# Nanobody variants against bacterial chondroitin polymerase

Target, bacterial chondroitin polymerase: MSIDVSVVIPMYNSEDTIVRALQSVVQQTYQGNVEIIVVNDGSQDNSENEVIAFKQAYPQVDLKLISQPNGGVSKARNTGLRNASGMVIALLDSDDEWLANKLEWQLPYLRSDIDFVTCLRNNDRIGFPYKLIDDKFASVTLRKLMIKVVGQTSTAVFKRSILERIGLFDENQKYSEDANYWMKASRVANMVILNKKLVITGGGKPSVGFSGLSSNIAGMEQGVQKNIKEMYTLRYINIFEYFFFRMFSRLKYVVRKLKYK

Starting nanobody, numbered sequentially along the chain: EVQLVESGGGLVQPGRSLTLSCAASGFTVSTSVMGWYRQAPGKQRELVALIAEEGTYYADSVKGRFTISRDNAKNSIYLQMNSLRPEDTALYYCAKISPAGGILSASGVEYWGQGTQVTVSS

None of these nanobodies has been made or assayed, so every structure and binding effect here is a prediction.

## The CDR3 loop

The first design makes the edit I103->H in the binder's CDR3. I103 rests against the target's V19, A53 and F54, with a backbone hydrogen bond to E50. Computed binding goes down sharply, and the starting sequence remains the incumbent, meaning the best design so far and the one each new edit is made on. The model finds no reliable placement for the variant, probably because a polar imidazole suits this nonpolar patch poorly.

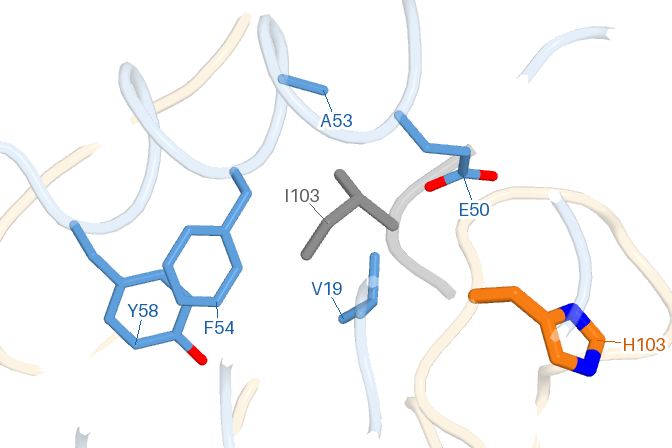
I103->H laid onto the earlier pose, with the old side chain in gray, the new one in orange, and target residues V19, E50, A53, F54 and Y58 in blue. Dashes in these pictures mark polar contacts in a single prediction; a bond that most other predictions lack is treated as absent in the text.

I103->L replaces the same isoleucine over the target's V19, A53 and F54. This design is far more likely to bind, by the model, and becomes the incumbent. Leucine touches the same residues and keeps the backbone hydrogen bond to E50, so the contacts alone do not explain the gain. The two side chains are isomers, and moving the branch one carbon away from the backbone may let the same hydrophobic bulk fit more comfortably.

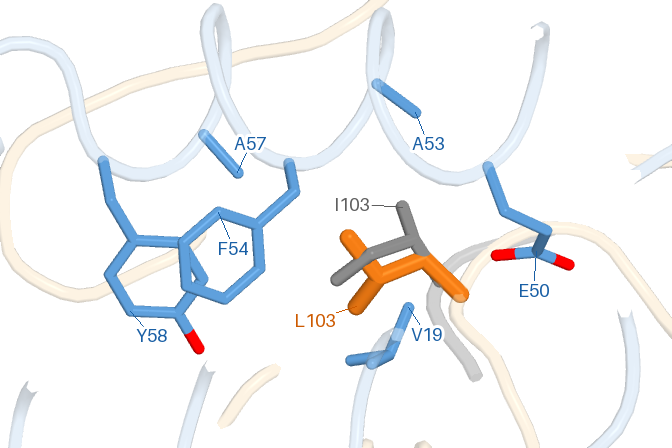
I103->L beside target residues V19, E50, A53, F54, A57 and Y58.

Next door, L104->K changes a leucine that lies along the target's N49, E50 and A53 and has its own backbone hydrogen bond to E50. The edit is predicted to be strongly deleterious, so L104 stays. No dependable complex emerges. Although lysine could in principle pair with E50, this spot seems to prefer a branched, nonpolar side chain covering the helix surface.

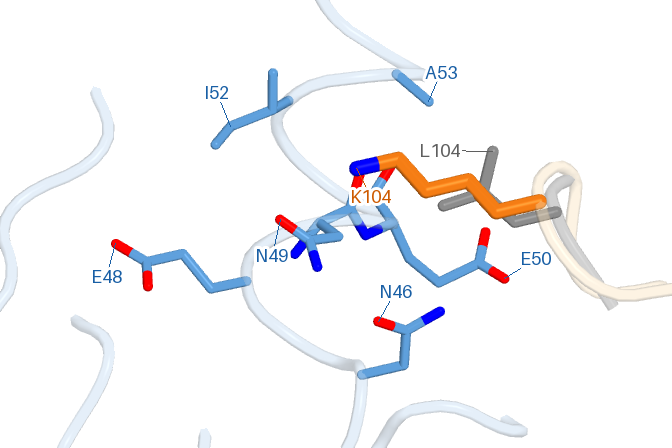
L104->K laid onto the earlier pose, near target residues N46, N49, E50 and A53.

G102->N adds a side chain to a CDR3 glycine that only grazes the target's V19 and E50. Computed binding goes down, and the edit is dropped. Asparagine reaches the target's D16 and E50, while the binder's P99 loses its packing against the target's Q23. A neutral amide may gain too little from these acids to pay for disturbing the loop.

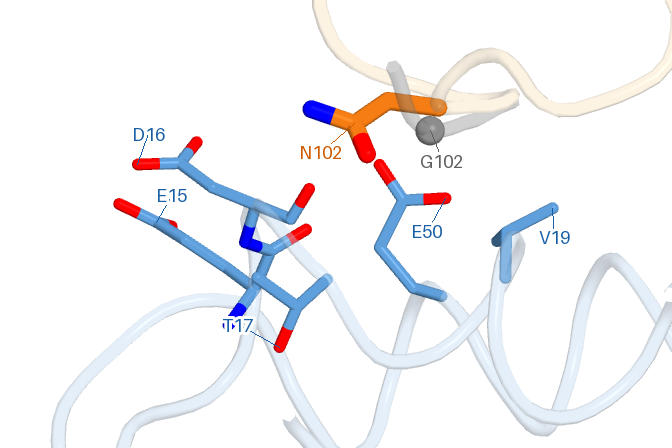
G102->N with target residues E15, D16, T17, V19 and E50.

G102->R takes the same glycine, with its faint contact to V19 and E50, to arginine. The edit is predicted to be beneficial and joins L103 in the incumbent. Arginine lies against the target's E15, D16 and E50 and forms salt bridges with them, so charge complementarity is the likely reason. Elsewhere, the binder's A52 now touches the target's Y58, and P99 trades its packing on the target's Q23 for a backbone hydrogen bond.

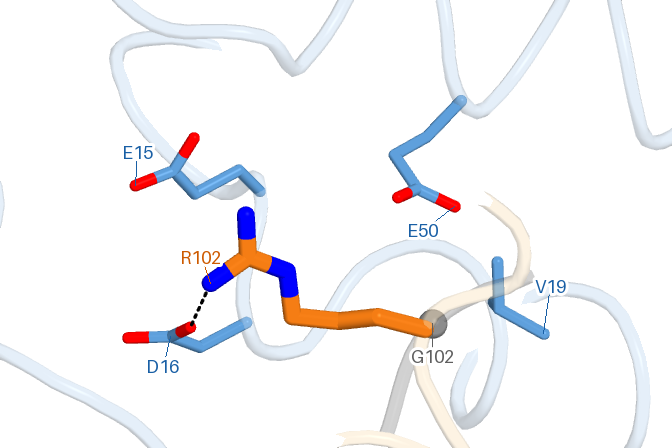
G102->R with target residues E15, D16, V19 and E50.

G101->S alters the neighboring glycine, which just brushes the target's V19. By the model, the design is much less likely to bind, and G101 is kept. The variant has no trustworthy pose to inspect. Glycine allows backbone angles that other residues resist, and CDR3 may need that freedom to present the residues that follow.

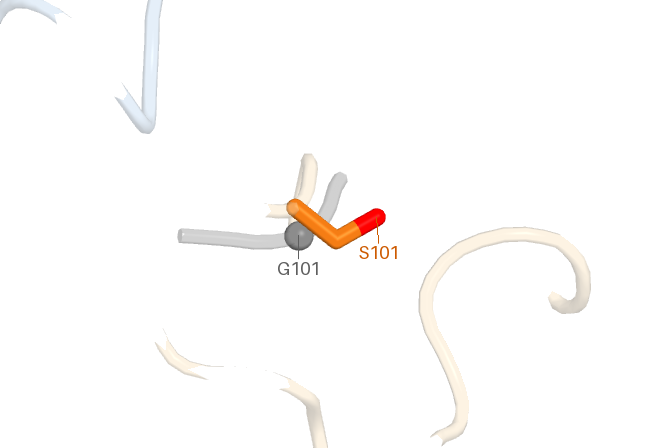
G101->S, with no target residue near enough to be drawn.

## CDR2 and CDR3 at the target's loops and helices

In CDR2, G55->V replaces a glycine whose backbone hydrogen-bonds to the backbone of the target's A57. Computed binding falls steeply, leaving the incumbent as it is. The model cannot settle on a binding geometry. Two backbones must come close to make such a bond, and a branched side chain could obstruct that approach or distort the CDR2 turn.

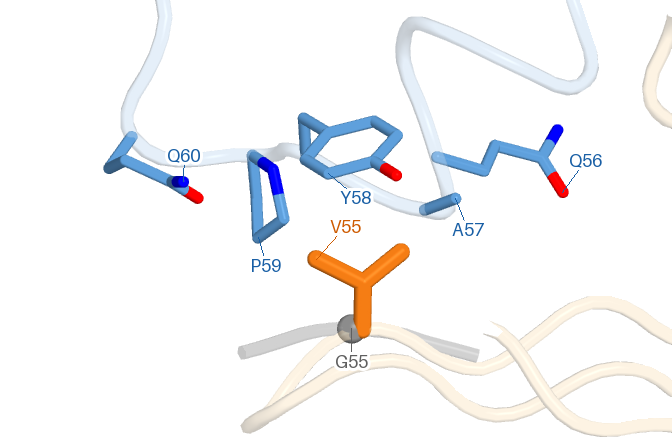
G55->V laid onto the earlier pose, near target residues Q56, A57, Y58, P59 and Q60.

R102->L swaps out the arginine that is salt-bridged to the target's E15, D16 and E50. The prediction is strongly deleterious, and arginine stays. The leucine variant cannot be placed with any certainty. Leucine offers these carboxylates neither charge nor side-chain hydrogen bonds, which suggests that arginine does more than fill space.

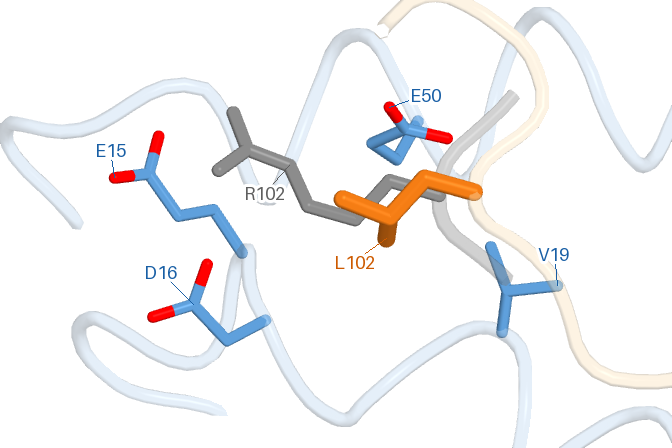
R102->L with target residues E15, D16, V19 and E50.

A100->Q lengthens a CDR3 alanine that sits against the target's R20. The edit is predicted to be neutral and is not carried forward. Q100 still contacts R20 and shows a backbone-to-backbone hydrogen bond with it. That bond does not require a glutamine side chain, so the extra atoms appear to contribute little.

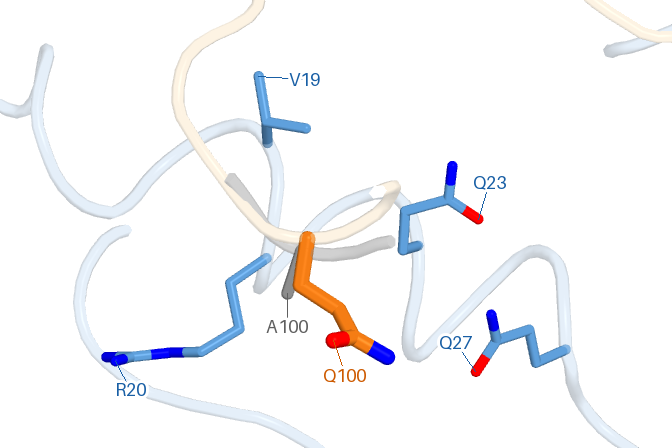
A100->Q beside target residues V19, R20, Q23 and Q27.

Back in CDR2, E54->T shortens a glutamate that leans on the target's Q60. Computed binding is essentially unchanged, and the incumbent keeps E54. Threonine preserves the contact and adds a hydrogen bond to Q60. A surface hydrogen bond often just replaces one to water, which could be why it brings no clear benefit.

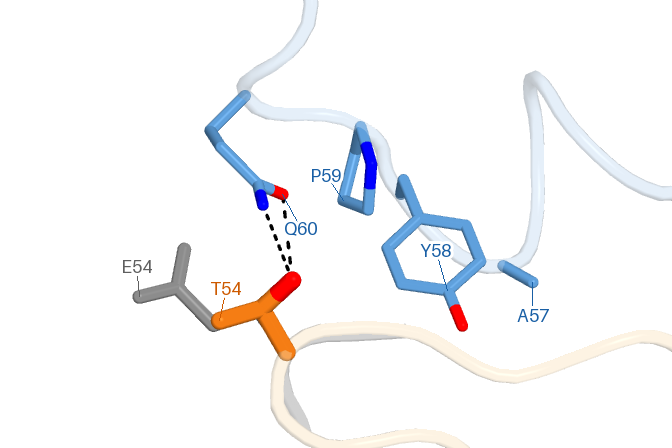
E54->T with target residues A57, Y58, P59 and Q60.

## Across CDR1, CDR2 and CDR3

V29->F/E54->K combines an edit in CDR1, where V29 has no consistent contact with the target, with another at the glutamate next to the target's Q60. The design is more likely to bind, by the model, and both edits enter the incumbent. F29 also makes no lasting contact, and K54 rests on Q60 as glutamate did, so the contacts leave the gain unexplained. Phenylalanine might support the fold of CDR1, or lysine might improve the overall electrostatics, but neither edit appears alone and neither can take the credit.

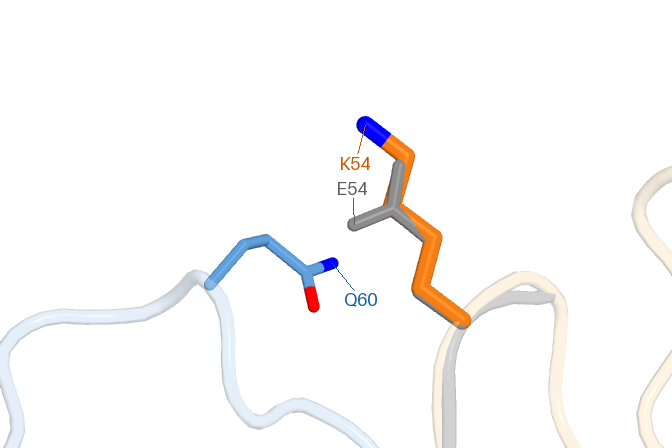
E54->K beside target residue Q60.

G55->E/R102->K changes both the glycine bonded to the backbone of the target's A57 and the arginine paired with its E15, D16 and E50. Computed binding drops a long way, and neither edit is kept. The model yields no convincing complex. Lysine preserves the positive charge, and the earlier valine result makes the loss of G55 a plausible cause. Still, this pair cannot tell us whether lysine alone could stand in for arginine.

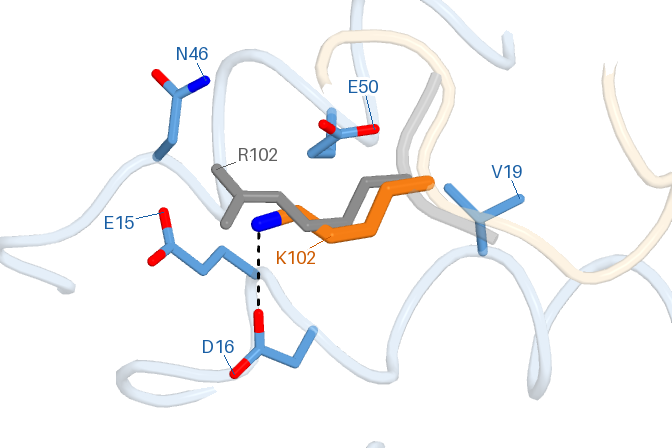
R102->K with target residues E15, D16, V19, N46 and E50.

A52->W/A100->Y turns two alanines into aromatics. In the incumbent, A52 of CDR2 touches the target's A57 and Y58, while A100 contacts the target's R20 and now also bonds to it backbone to backbone. The pair is predicted to be highly deleterious, so both alanines remain.

W52 lies against the target's A53, Q56 and A57, and Y100 leaves R20 for Q23 and Q27, hydrogen-bonding to the latter. Meanwhile the binder's K54, G55 and Y57 lose their contacts with the target's Q60, A57 and A53, respectively. The added bulk probably pushes CDR2 out of position, though the share of each edit is unknown.

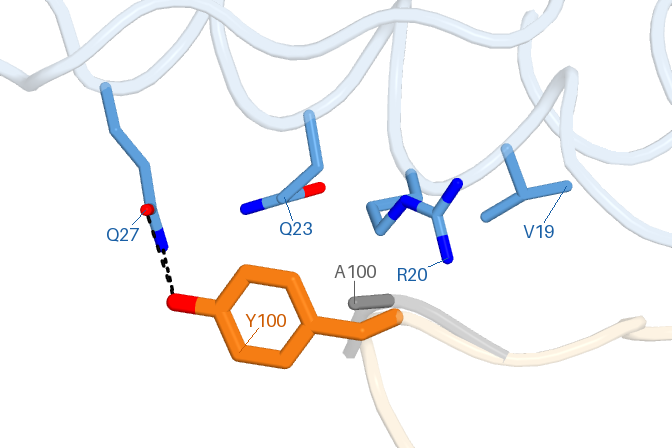
A100->Y with target residues V19, R20, Q23 and Q27.

V33->F/R102->N edits a CDR1 valine that scarcely reaches the target's Y58, along with the arginine at the acidic cluster of E15, D16 and E50. The model rates this design far less likely to bind, and the incumbent stands. F33 does pack against Y58, but N102 has only a hydrogen bond to D16 in place of the salt bridges. The binder's A52 also loses Y58, and A100 loses its backbone bond to the target's R20. Removing the charge is a likely cause, given how asparagine fares here alone, and F33 may also compete with A52 for Y58.

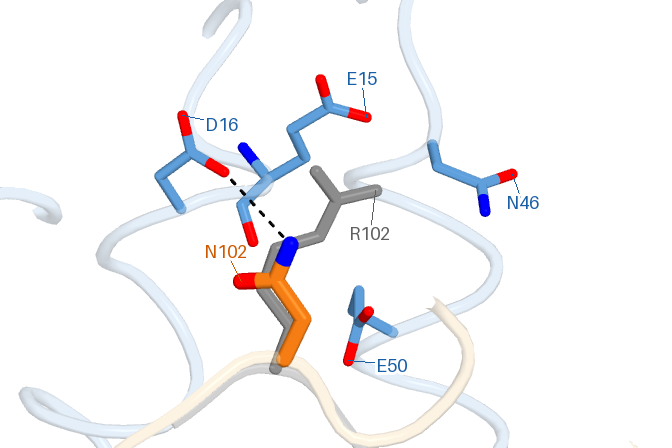
R102->N with target residues E15, D16, N46 and E50.

## The CDR2 turn and the middle of CDR3

G55->L returns to the glycine that pairs with the backbone of the target's A57. Computed binding goes down by a wide margin, and glycine is retained. Again there is no well-defined pose. Leucine branches farther from the backbone than valine yet fares similarly, which suggests that the turn needs glycine's small size or its backbone freedom.

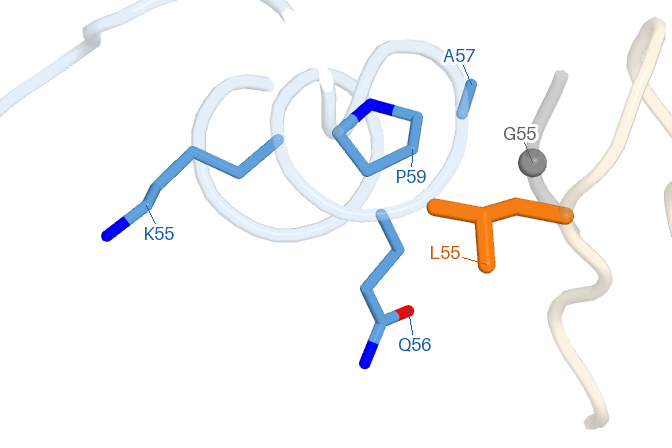
G55->L near target residues K55, Q56, A57 and P59.

L50->W/R102->H changes a CDR2 leucine in marginal contact with the target's A57, together with the arginine that bridges to E15, D16 and E50. The combination is predicted to be very deleterious and is discarded.

W50 meets the target's A53, Q56 and A57. H102 stays in the acidic cluster, hydrogen-bonding to D16, E50 and the backbone of E15, but forms no salt bridges. In CDR2, A52 loses the target's Y58, G55 loses its bond to A57, and K54 shifts from the target's Q60 to P59. A mostly neutral histidine may be a poor substitute for arginine, and tryptophan may displace CDR2, but the two effects cannot be separated.

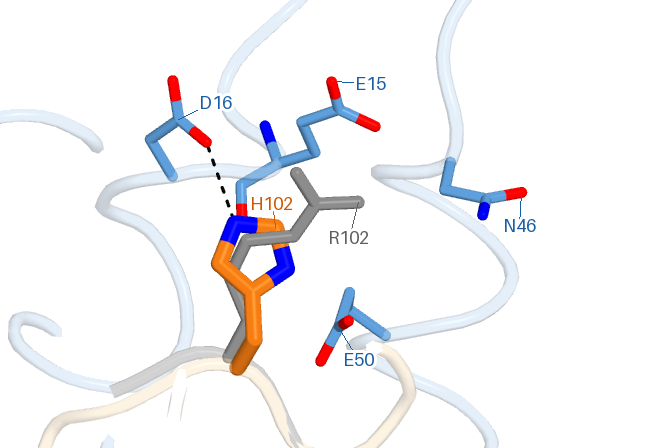
R102->H with target residues E15, D16, N46 and E50.

G101->L puts a hydrophobic side chain on the CDR3 glycine that skims the target's V19. By the model, binding becomes much less likely, and the edit is not kept. Leucine makes no better contact with V19, and the binder's A100 loses its backbone hydrogen bond to the target's R20. Since both serine and leucine are disfavored, glycine probably matters here for the shape of the loop.

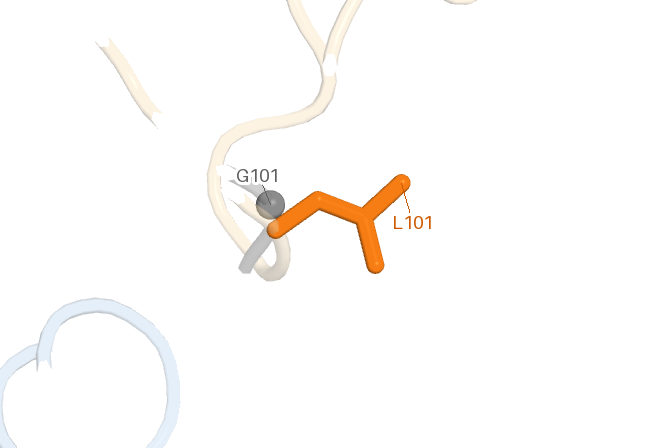
G101->L, with no target residue close enough to be shown.

## The whole interface

The best design overall carries V29->F/E54->K/G102->R/I103->L and is far more likely to bind than the start, by the model, with a confidently predicted interface.

Its sequence is: EVQLVESGGGLVQPGRSLTLSCAASGFTFSTSVMGWYRQAPGKQRELVALIAEKGTYYADSVKGRFTISRDNAKNSIYLQMNSLRPEDTALYYCAKISPAGRLLSASGVEYWGQGTQVTVSS

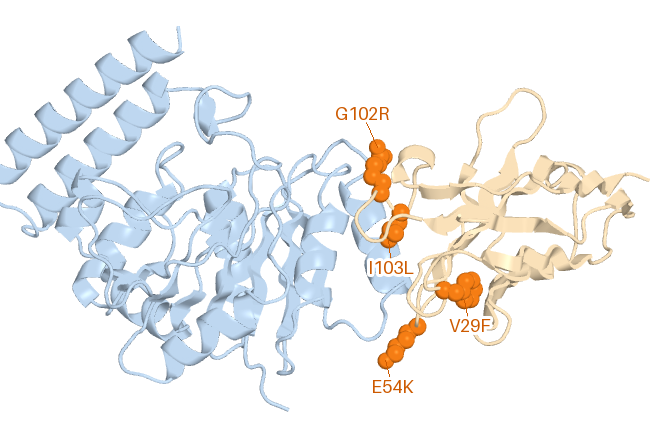
The whole final complex, with the target in pale blue, the binder in pale orange, and the side chains that differ from the start as orange spheres.

The predictions favor a CDR3 that serves two neighboring surfaces. Arginine at 102 pairs with the target's acidic E15, D16 and E50. Leucine at 103 covers the nonpolar V19, A53 and F54, and leucine at 104 lies along N49, E50 and A53, both with backbone hydrogen bonds to E50. Ahead of them, the binder's P99 and A100 meet the target's Q23 and R20, and position 101 is best left as glycine.

In CDR2, the predictions favor a close approach, with G55 bonded to the backbone of the target's A57, a small A52 against its A57 and Y58, and Y57 against its A53 and Q56. Position 54 is more tolerant, and the computed gain with lysine there is seen only alongside F29. Position 100 accepts glutamine without benefit.

The edits to avoid, by the model, are side chains at 55 or 101, polar or charged replacements at 103 or 104, and loss of the positive charge at 102. Large aromatics at 33, 50, 52 or 100 are also suspect, although they appear only in paired edits. Each makes new contacts, but in a design that loses existing ones and has much lower computed binding.